# Designing a minibinder against a DUF2628 domain-containing protein from Pseudomonas

The chemical problem at this site is a mix of grease and charge. The target, a DUF2628 domain-containing protein, offers a helical surface crowded with phenylalanine, leucine and isoleucine, with lysines and arginines along one part and a few acidic residues along another. A binder has to cover the greasy middle and still match the charges around it. All of the structures are modelled, and each verdict on binding is a prediction computed from the modelled interface, not a laboratory measurement.

Target sequence: MDTTEPSREASYPPKWQERFAFYETYGAPKTATCKKAFKELPFRKKLLIIRCWPAFFLGPFYLIFALGLKKKGLAMLGIAFSTGLLELLFQELTGIDVPQALDFGISIGFAIANSMIANYAYYLKEMKNTQSWNPWEGFSAFGWI

Starting design, a three-helix minibinder of 63 residues: DRFLNHFFGPLLVIIEAIKNGNYPEAIRLMKFFYKIETLVLMKFYYGEDDEEIEEEVEEELAQ

Computed backbone of the complex, before any changes:
């Protein structure tokens, strides 16, 4: 045990310290250990661990510029942009306009996805020095369970 | 522009409500985003109990 080294997470704001400590102790969100530990948390702590409000509202730009998640942030940006291109192609080929309500629903979906992945992705980048192009790295349930 | 909506949709509707001075609408939208995000995230982590999650969300949002 190494008690002479200050915790690396101690150099971060309190919210990030708690998020990093949780993932360092219990592992990736997909693991049974993490899921079991998560179930034991008070409701407000559950939200603290899994939610990132800046990522919800600012999307991939928060991921890239604030958190430095260049690979995963660009992947999320590309997915959102590609969805817009597919909508344009659909409108060009069919002449049917995509409903405004559908566009808004899609935007909420992207906002939730960005908020969901931000905390663990940042943990991997900062504490494990790893970043893949897979924004959902460490998540099994995102696969539409 | 639809691309701007795909990046910033929730933010843009909040800003619009505030610009129009419609603060009750801005509060309603914030409560809606809190609720829907909480339900979706808890389902992905737990796979679960929508009714219990909704009760917790409503308790958090109540004055």
């Amino acid at each position: 045990m190494d008690t002479t080294e200050p915790s690396r997470e101690a150099s971060y704001p309190p919210k990030w310290q708690e998020r990093f400590a949780f993932y360092e102790t219990y592992g990736a969100p997909k693991t049974a250990t993490c899921k079991k530990a998560f179930k034991e948390l008070p409701f407000r702590k559950k939200l603290l661990i899994i939610r990132c409000w800046p990522a919800f509202f600012l999307g991939p730009f928060y991921l890239i510029f604030a958190l430095g998640l260049k690979k995963k942030g660009l992947a999320m940006l590309g997915i959102a942009f590609s969805t817009g291109l597919l909508e344009l192609l659909f409108q060009e080929l069919t002449g049917i306009d995509v409903p405004q309500a559908l566009d808004f629903g899609i935007s909420i979906g992207f906002a939730i996805a960005n908020s969901m992945i931000a905390n663990y992705a940042y943990y991997l980048k900062e504490m494990k020095n790893t970043q893949s192009w897979n924004p959902w790295e460490g998540f099994s349930a995102f696969g539409w369970i | 522009d639809r691309f701007l909506n795909h990046f910033f949709g929730p933010l843009l509707v909040i800003i619009e409500a505030i610009k129009n001075g419609n603060y009750p609408e801005a509060i309603r939208l914030m409560k809606f985003f809190y609720k829907i995000e909480t339900l979706v995230l808890m389902k992905f982590y737990y796979g679960e109990d929508d009714e219990e999650i909704e009760e917790e969300v409503e308790e958090e949002l109540a004055q």

In the starting model, binder helix 1 places Phe3, Phe7, Phe8 and Pro10 on the target's hydrophobic surface, while Arg2 pairs with target Glu87 and Asp103. Helix 2 adds Phe33, Leu41 and Met42. Helix 3 contributes less, mainly through Glu56 and Glu60. Each mutant below is built on the running best at that point.

## L41I/E60D

Leu41, on binder helix 2, lies against target Ile50, Arg51, Ile112 and Met116. Glu60, on helix 3, forms a salt bridge with target Arg44. With both mutations, computed binding stays level, so the starting design remains the running best. Ile41 gives up Arg51 but keeps its other three neighbours, and Asp60 keeps the salt bridge. Both swaps preserve the character of the side chain, which probably explains the flat result.

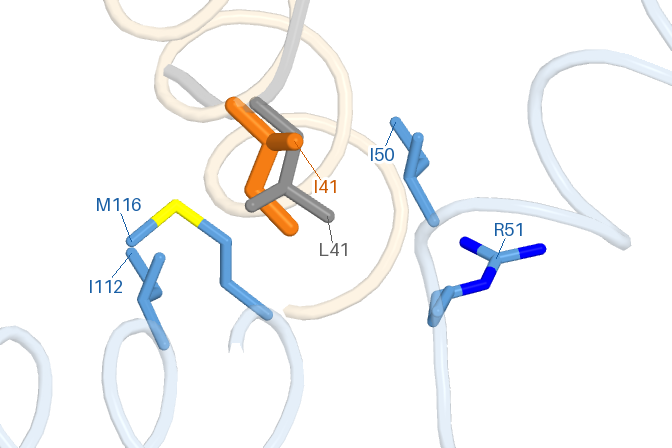
Close-up of L41I with target Ile50, Arg51, Ile112 and Met116; the old side chain is gray, the new one orange and the target's residues blue. Dashes in these pictures mark polar contacts in a single prediction; a bond that most other predictions lack is treated as absent in the text.

## V40K/E56Y

Val40 on helix 2 touches target Ile112, and Glu56 on helix 3 rests on target Phe43. This mutant is predicted to bind about as well as the running best, which stays in place. Lys40 still reaches Ile112, Tyr56 still meets Phe43, and the binder's Ile53 now touches Phe43 too. With so little rearranged, a level result is unsurprising.

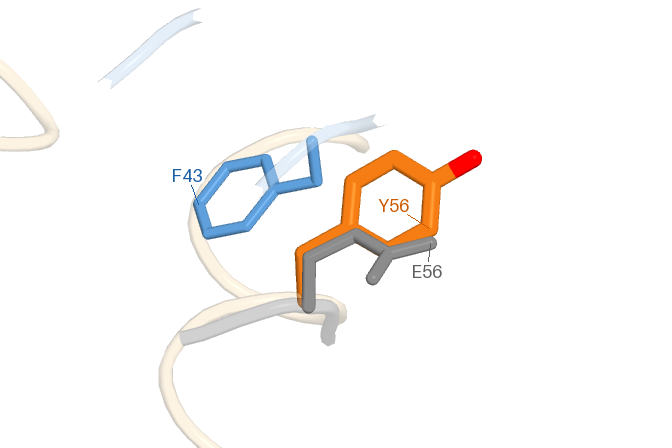
Close-up of E56Y with target Phe43.

## D1G/E60D

Asp1, at the binder's start, has no lasting contact with the target. Glu60 again begins in its salt bridge with target Arg44. The double mutant comes out ahead in the prediction and becomes the running best. Gly1 is as free of contacts as Asp1 was, and Asp60 loses the salt bridge in this model, while His6 gains a hydrogen bond to target Asp103. These contacts don't clearly explain the gain, and it can't be assigned to either mutation.

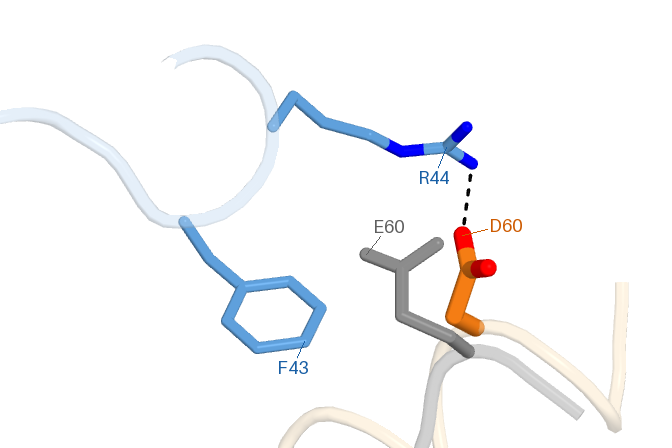
Close-up of E60D with target Phe43 and Arg44.

## L41I/E48L

Leu41 now sits against target Ile50, Ile112 and Met116. Glu48, in the loop after helix 2, forms a salt bridge with target Lys46. With both changed, the modelled interaction gets stronger, and the pair is carried forward. Ile41 keeps all three neighbours. Leu48 gives up the salt bridge and lies along Lys39 and Lys46 instead. Nearby, Tyr45 gains hydrogen bonds to the backbone of Pro29 and Lys30 and touches Lys35, though Tyr34 loses Arg51. The new Tyr45 contacts may account for the gain, but the two mutations remain unseparated.

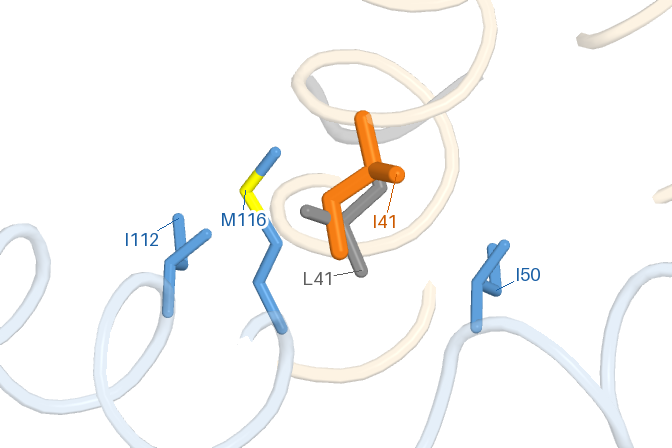
Close-up of L41I with target Ile50, Ile112 and Met116.

## V13A/V57I

Val13 on helix 1 rests on target Phe104, and Val57 on helix 3 only grazes target Phe43. Together, these mutations are predicted to stabilize the complex, and the mutant is the new running best. Ala13 still meets Phe104 and Ile57 still just brushes Phe43. Elsewhere, Met30 gains Trp53 and Tyr45 loses its hydrogen bond to the backbone of Pro29. The contacts offer no clear reason for the improvement.

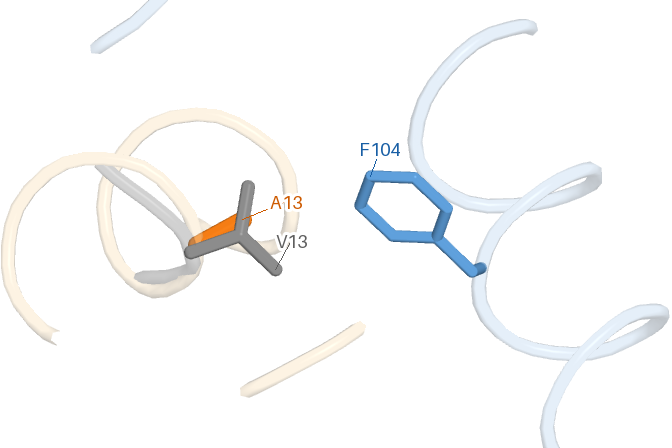
Close-up of V13A with target Phe104.

## G9A/I41L

Gly9 on helix 1 skims target Phe104 and Ser107, while Ile41 holds Ile50, Ile112 and Met116. This mutant is a poorer predicted binder, so the running best stands. Leu41 keeps its three neighbours and Ala9 presses on Phe104, but other helix 1 contacts slip: His6 loses Ile106, Phe7 loses Phe81 and Pro10 loses Ser107. The extra bulk at position 9 may crowd a tight spot, though Leu41 could share the blame.

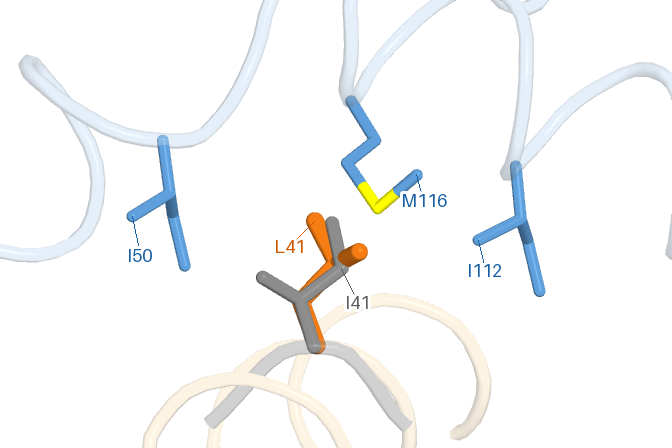
Close-up of I41L with target Ile50, Ile112 and Met116.

## V40L

Val40 touches target Ile112, and here it changes alone. Computed binding goes down, and the mutation is dropped. Leu40 merely brushes Ile112, and no other contact changes. That looser touch is the only visible clue, and a thin one.

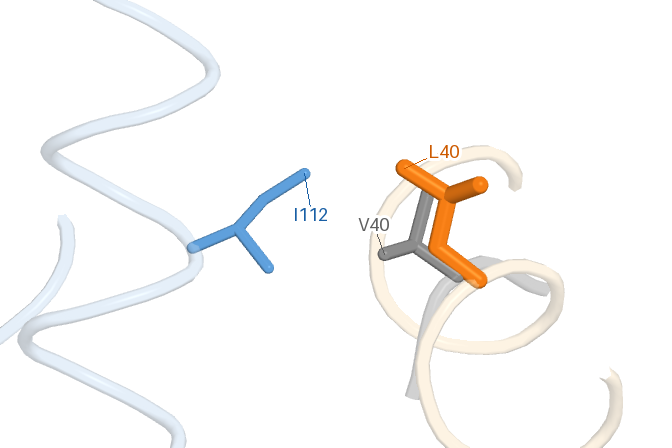
Close-up of V40L with target Ile112.

## F33I/L48I

Phe33, in the middle of helix 2, sits among target Phe56, Phe57, Phe104 and Ile108. Leu48 lies along Lys39 and Lys46. The double mutant falls far behind in the prediction and is not kept. Ile33 holds Phe56 and Phe57 and gains Trp53, but loses Phe104 and Ile108. Ile48 keeps both lysines and adds Phe38. Met30 also loses Trp53 and Phe57. A likely reason is that isoleucine, smaller and not aromatic, fills less of this phenylalanine-rich pocket.

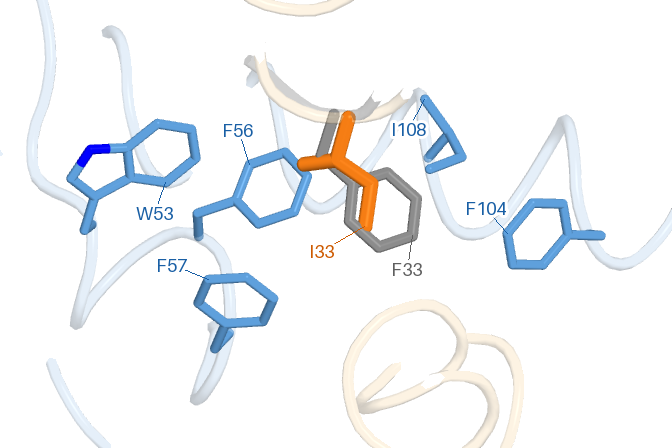
Close-up of F33I with target Trp53, Phe56, Phe57, Phe104 and Ile108.

## G9N/I41T

Gly9 again skims Phe104 and Ser107, and Ile41 again holds Ile50, Ile112 and Met116. The pair is predicted to destabilize the complex, leaving the running best unchanged. Asn9 makes fuller contact with Phe104 and Ser107, but Thr41 loses Ile112. Phe3 lets go of Leu85, and Phe7 and Pro10 lose Phe81 and Ser107. Glu37 does gain a salt bridge with Arg51. Threonine's polar group probably suits this greasy patch less well, and bulk at position 9 may also contribute.

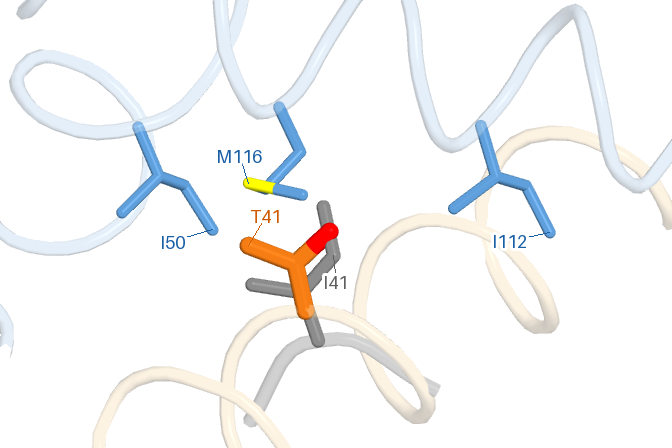
Close-up of I41T with target Ile50, Ile112 and Met116.

## D50E

Asp50, near the start of helix 3, has no lasting contact with the target. Changed alone, it makes a better predicted binder, and Glu50 is carried forward. Glu50 doesn't contact the target either, and the charge is the same, so the contacts leave this gain unexplained.

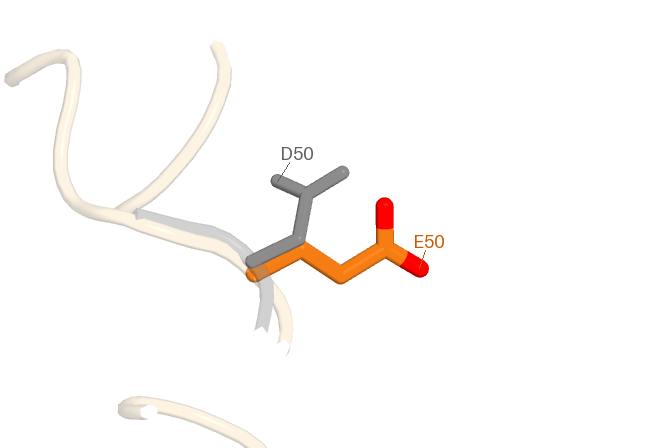
Close-up of D50E, with no target residue close enough to be drawn.

## I14P/F44Y

Ile14 on helix 1 grazes target Phe57, and Phe44 on helix 2 has no lasting contact. Computed binding holds steady, and the running best stays. Pro14 loses the touch on Phe57, and Tyr44 reaches nothing. His6 swaps its hydrogen bond to Glu87 for one to Thr83, and Asn5 loses its bond to the backbone of Asp103. The mutated positions touch the target so little that a small effect makes sense. Proline within a helix can still cost the binder stability, however.

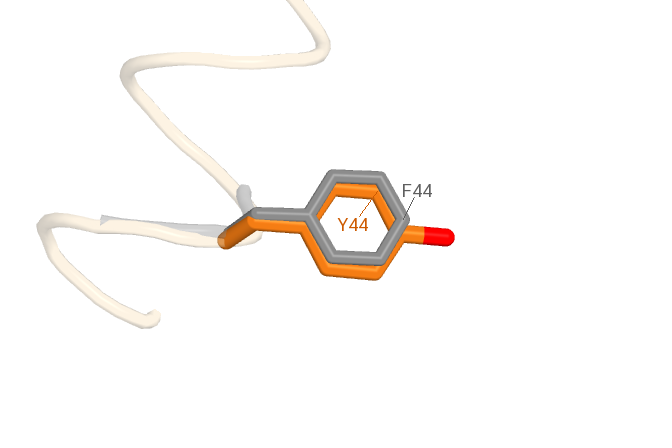
Close-up of F44Y, with no target residue close enough to be drawn.

## R2I/I57F

Arg2 on helix 1 touches target Gly84 and Glu87, forms a salt bridge with Glu87 and hydrogen-bonds to Gln91. Ile57 grazes Phe43. With both replaced, the modelled interaction gets much weaker, and neither mutation is kept. Ile2 stays against Gly84 and Glu87 and adds Leu88, but its polar contacts are gone. Phe57 now rests squarely on Phe43. Losing a positive charge beside Glu87 is a plausible cause, though Phe57 may contribute.

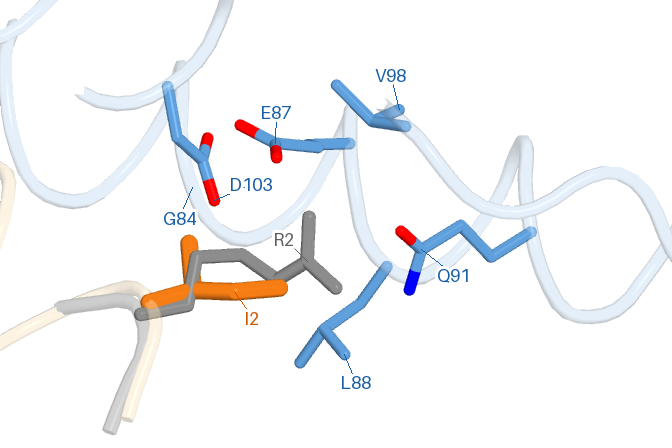
Close-up of R2I with target Gly84, Glu87, Leu88, Gln91, Val98 and Asp103.

## I57K

Ile57, which only grazes Phe43, is the sole change here. The mutant is a far poorer predicted binder, and the running best stands. Lys57 actually makes firmer contact with Phe43, but Tyr45 loses Lys35 and its hydrogen bond to the backbone of Lys30, and Tyr46 loses Lys35. A likely reason is that another positive charge is unwelcome near the target's basic residues, such as Arg44.

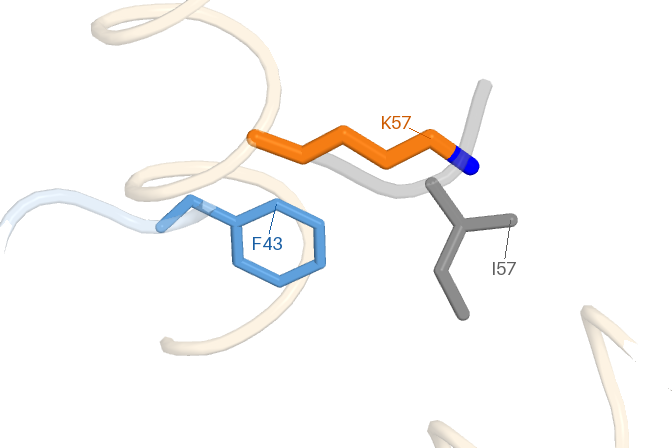
Close-up of I57K with target Phe43, the old binder laid onto the new pose.

## H6Y/Y45F

His6 hydrogen-bonds to Glu87 and to the backbone of Ala80, and touches Thr83, Ile106 and Phe110. Tyr45 hydrogen-bonds to the backbone of Lys30 and Phe139, and touches Pro29, Lys35, Met116 and Phe139. The double mutant is predicted to be on a par with the running best, which is retained. Tyr6 keeps the Glu87 bond and adds Gly84 and Asp103, but loses the Ala80 bond. Phe45 loses both hydrogen bonds and gains Ser140 and Ala141. New contacts may offset the lost ones.

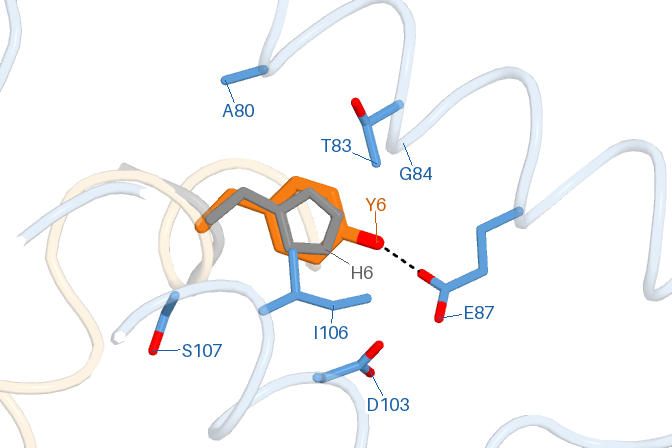
Close-up of H6Y with target Ala80, Thr83, Gly84, Glu87, Asp103, Ile106 and Ser107.

## V40L, now alongside Glu50

Val40 still touches Ile112, and the only difference from the earlier V40L background is Glu50 in place of Asp50. This time computed binding is essentially unchanged, and Val40 stays. Leu40 again just brushes Ile112. Since the same loosening accompanied a drop before, it can't by itself explain either result.

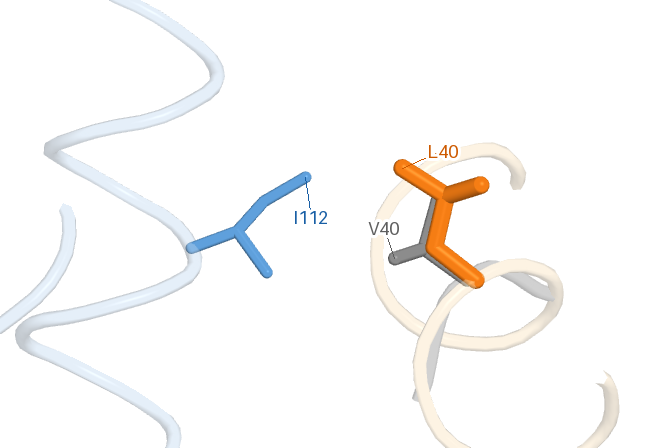
Close-up of V40L with target Ile112.

## F3Y/T38S

Phe3 on helix 1 sits against Phe81, Gly84, Leu85 and Leu88, and Thr38 on helix 2 covers Phe43 and Leu47. The pair comes out behind in the prediction and is set aside. Tyr3 keeps only Gly84 and Leu85. Ser38 trades both of its contacts for a hydrogen bond to Arg51, and Tyr45 loses Pro29, Lys35 and its bond to the backbone of Lys30. The likely cost is greasy contact exchanged for polarity, with the two mutations unseparated.

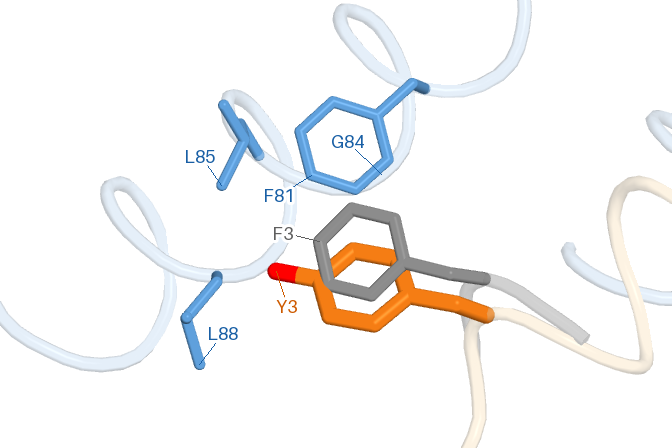
Close-up of F3Y with target Phe81, Gly84, Leu85 and Leu88.

## The final design

The overall best is the D50E mutant, which also carries D1G, V13A, L41I, E48L, V57I and E60D. Its predicted binding is far ahead of the starting design's, and in its model Asp60 again forms the salt bridge with Arg44.

Final design: GRFLNHFFGPLLAIIEAIKNGNYPEAIRLMKFFYKIETLVIMKFYYGLDEEEIEEEIEEDLAQ

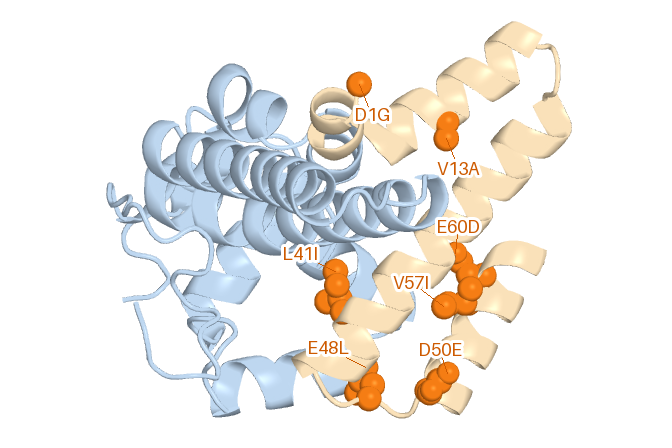
The whole final complex, target pale blue and binder pale orange, with the side chains that differ from the start as orange spheres.

## What this target wants from a binder

The predictions favor a greasy, aromatic core. On helix 1, Phe3, Phe7, Phe8 and Pro10 cover the target's hydrophobic surface. On helix 2, Phe33 fills the space around Phe56, Phe57, Phe104 and Ile108, and Met42 reaches Phe38, Phe43 and Ile50. Large aromatics look best at 3 and 33, although their replacements were only tried in company.

Position 41 wants a branched, fully hydrophobic side chain. Isoleucine does as well as leucine or better, and threonine looks poorer, but every comparison there included a second mutation. Glycine is the safer choice at position 9, with the same caution.

Charge should follow the target. Arg2 faces acidic Glu87, and an acidic residue at 60 can pair with Arg44. At 57, a modest aliphatic residue is favored and lysine is best avoided, a warning that rests on a single change. Phenylalanine there is doubtful, because it was tried only alongside the loss of Arg2.

Other positions are more forgiving. Position 40 tolerates several side chains, with leucine giving mixed results, and positions 6 and 45 accept another aromatic when changed together. The gain from D50E is a reminder that a residue without target contacts can still shift the prediction, for reasons the contacts don't show.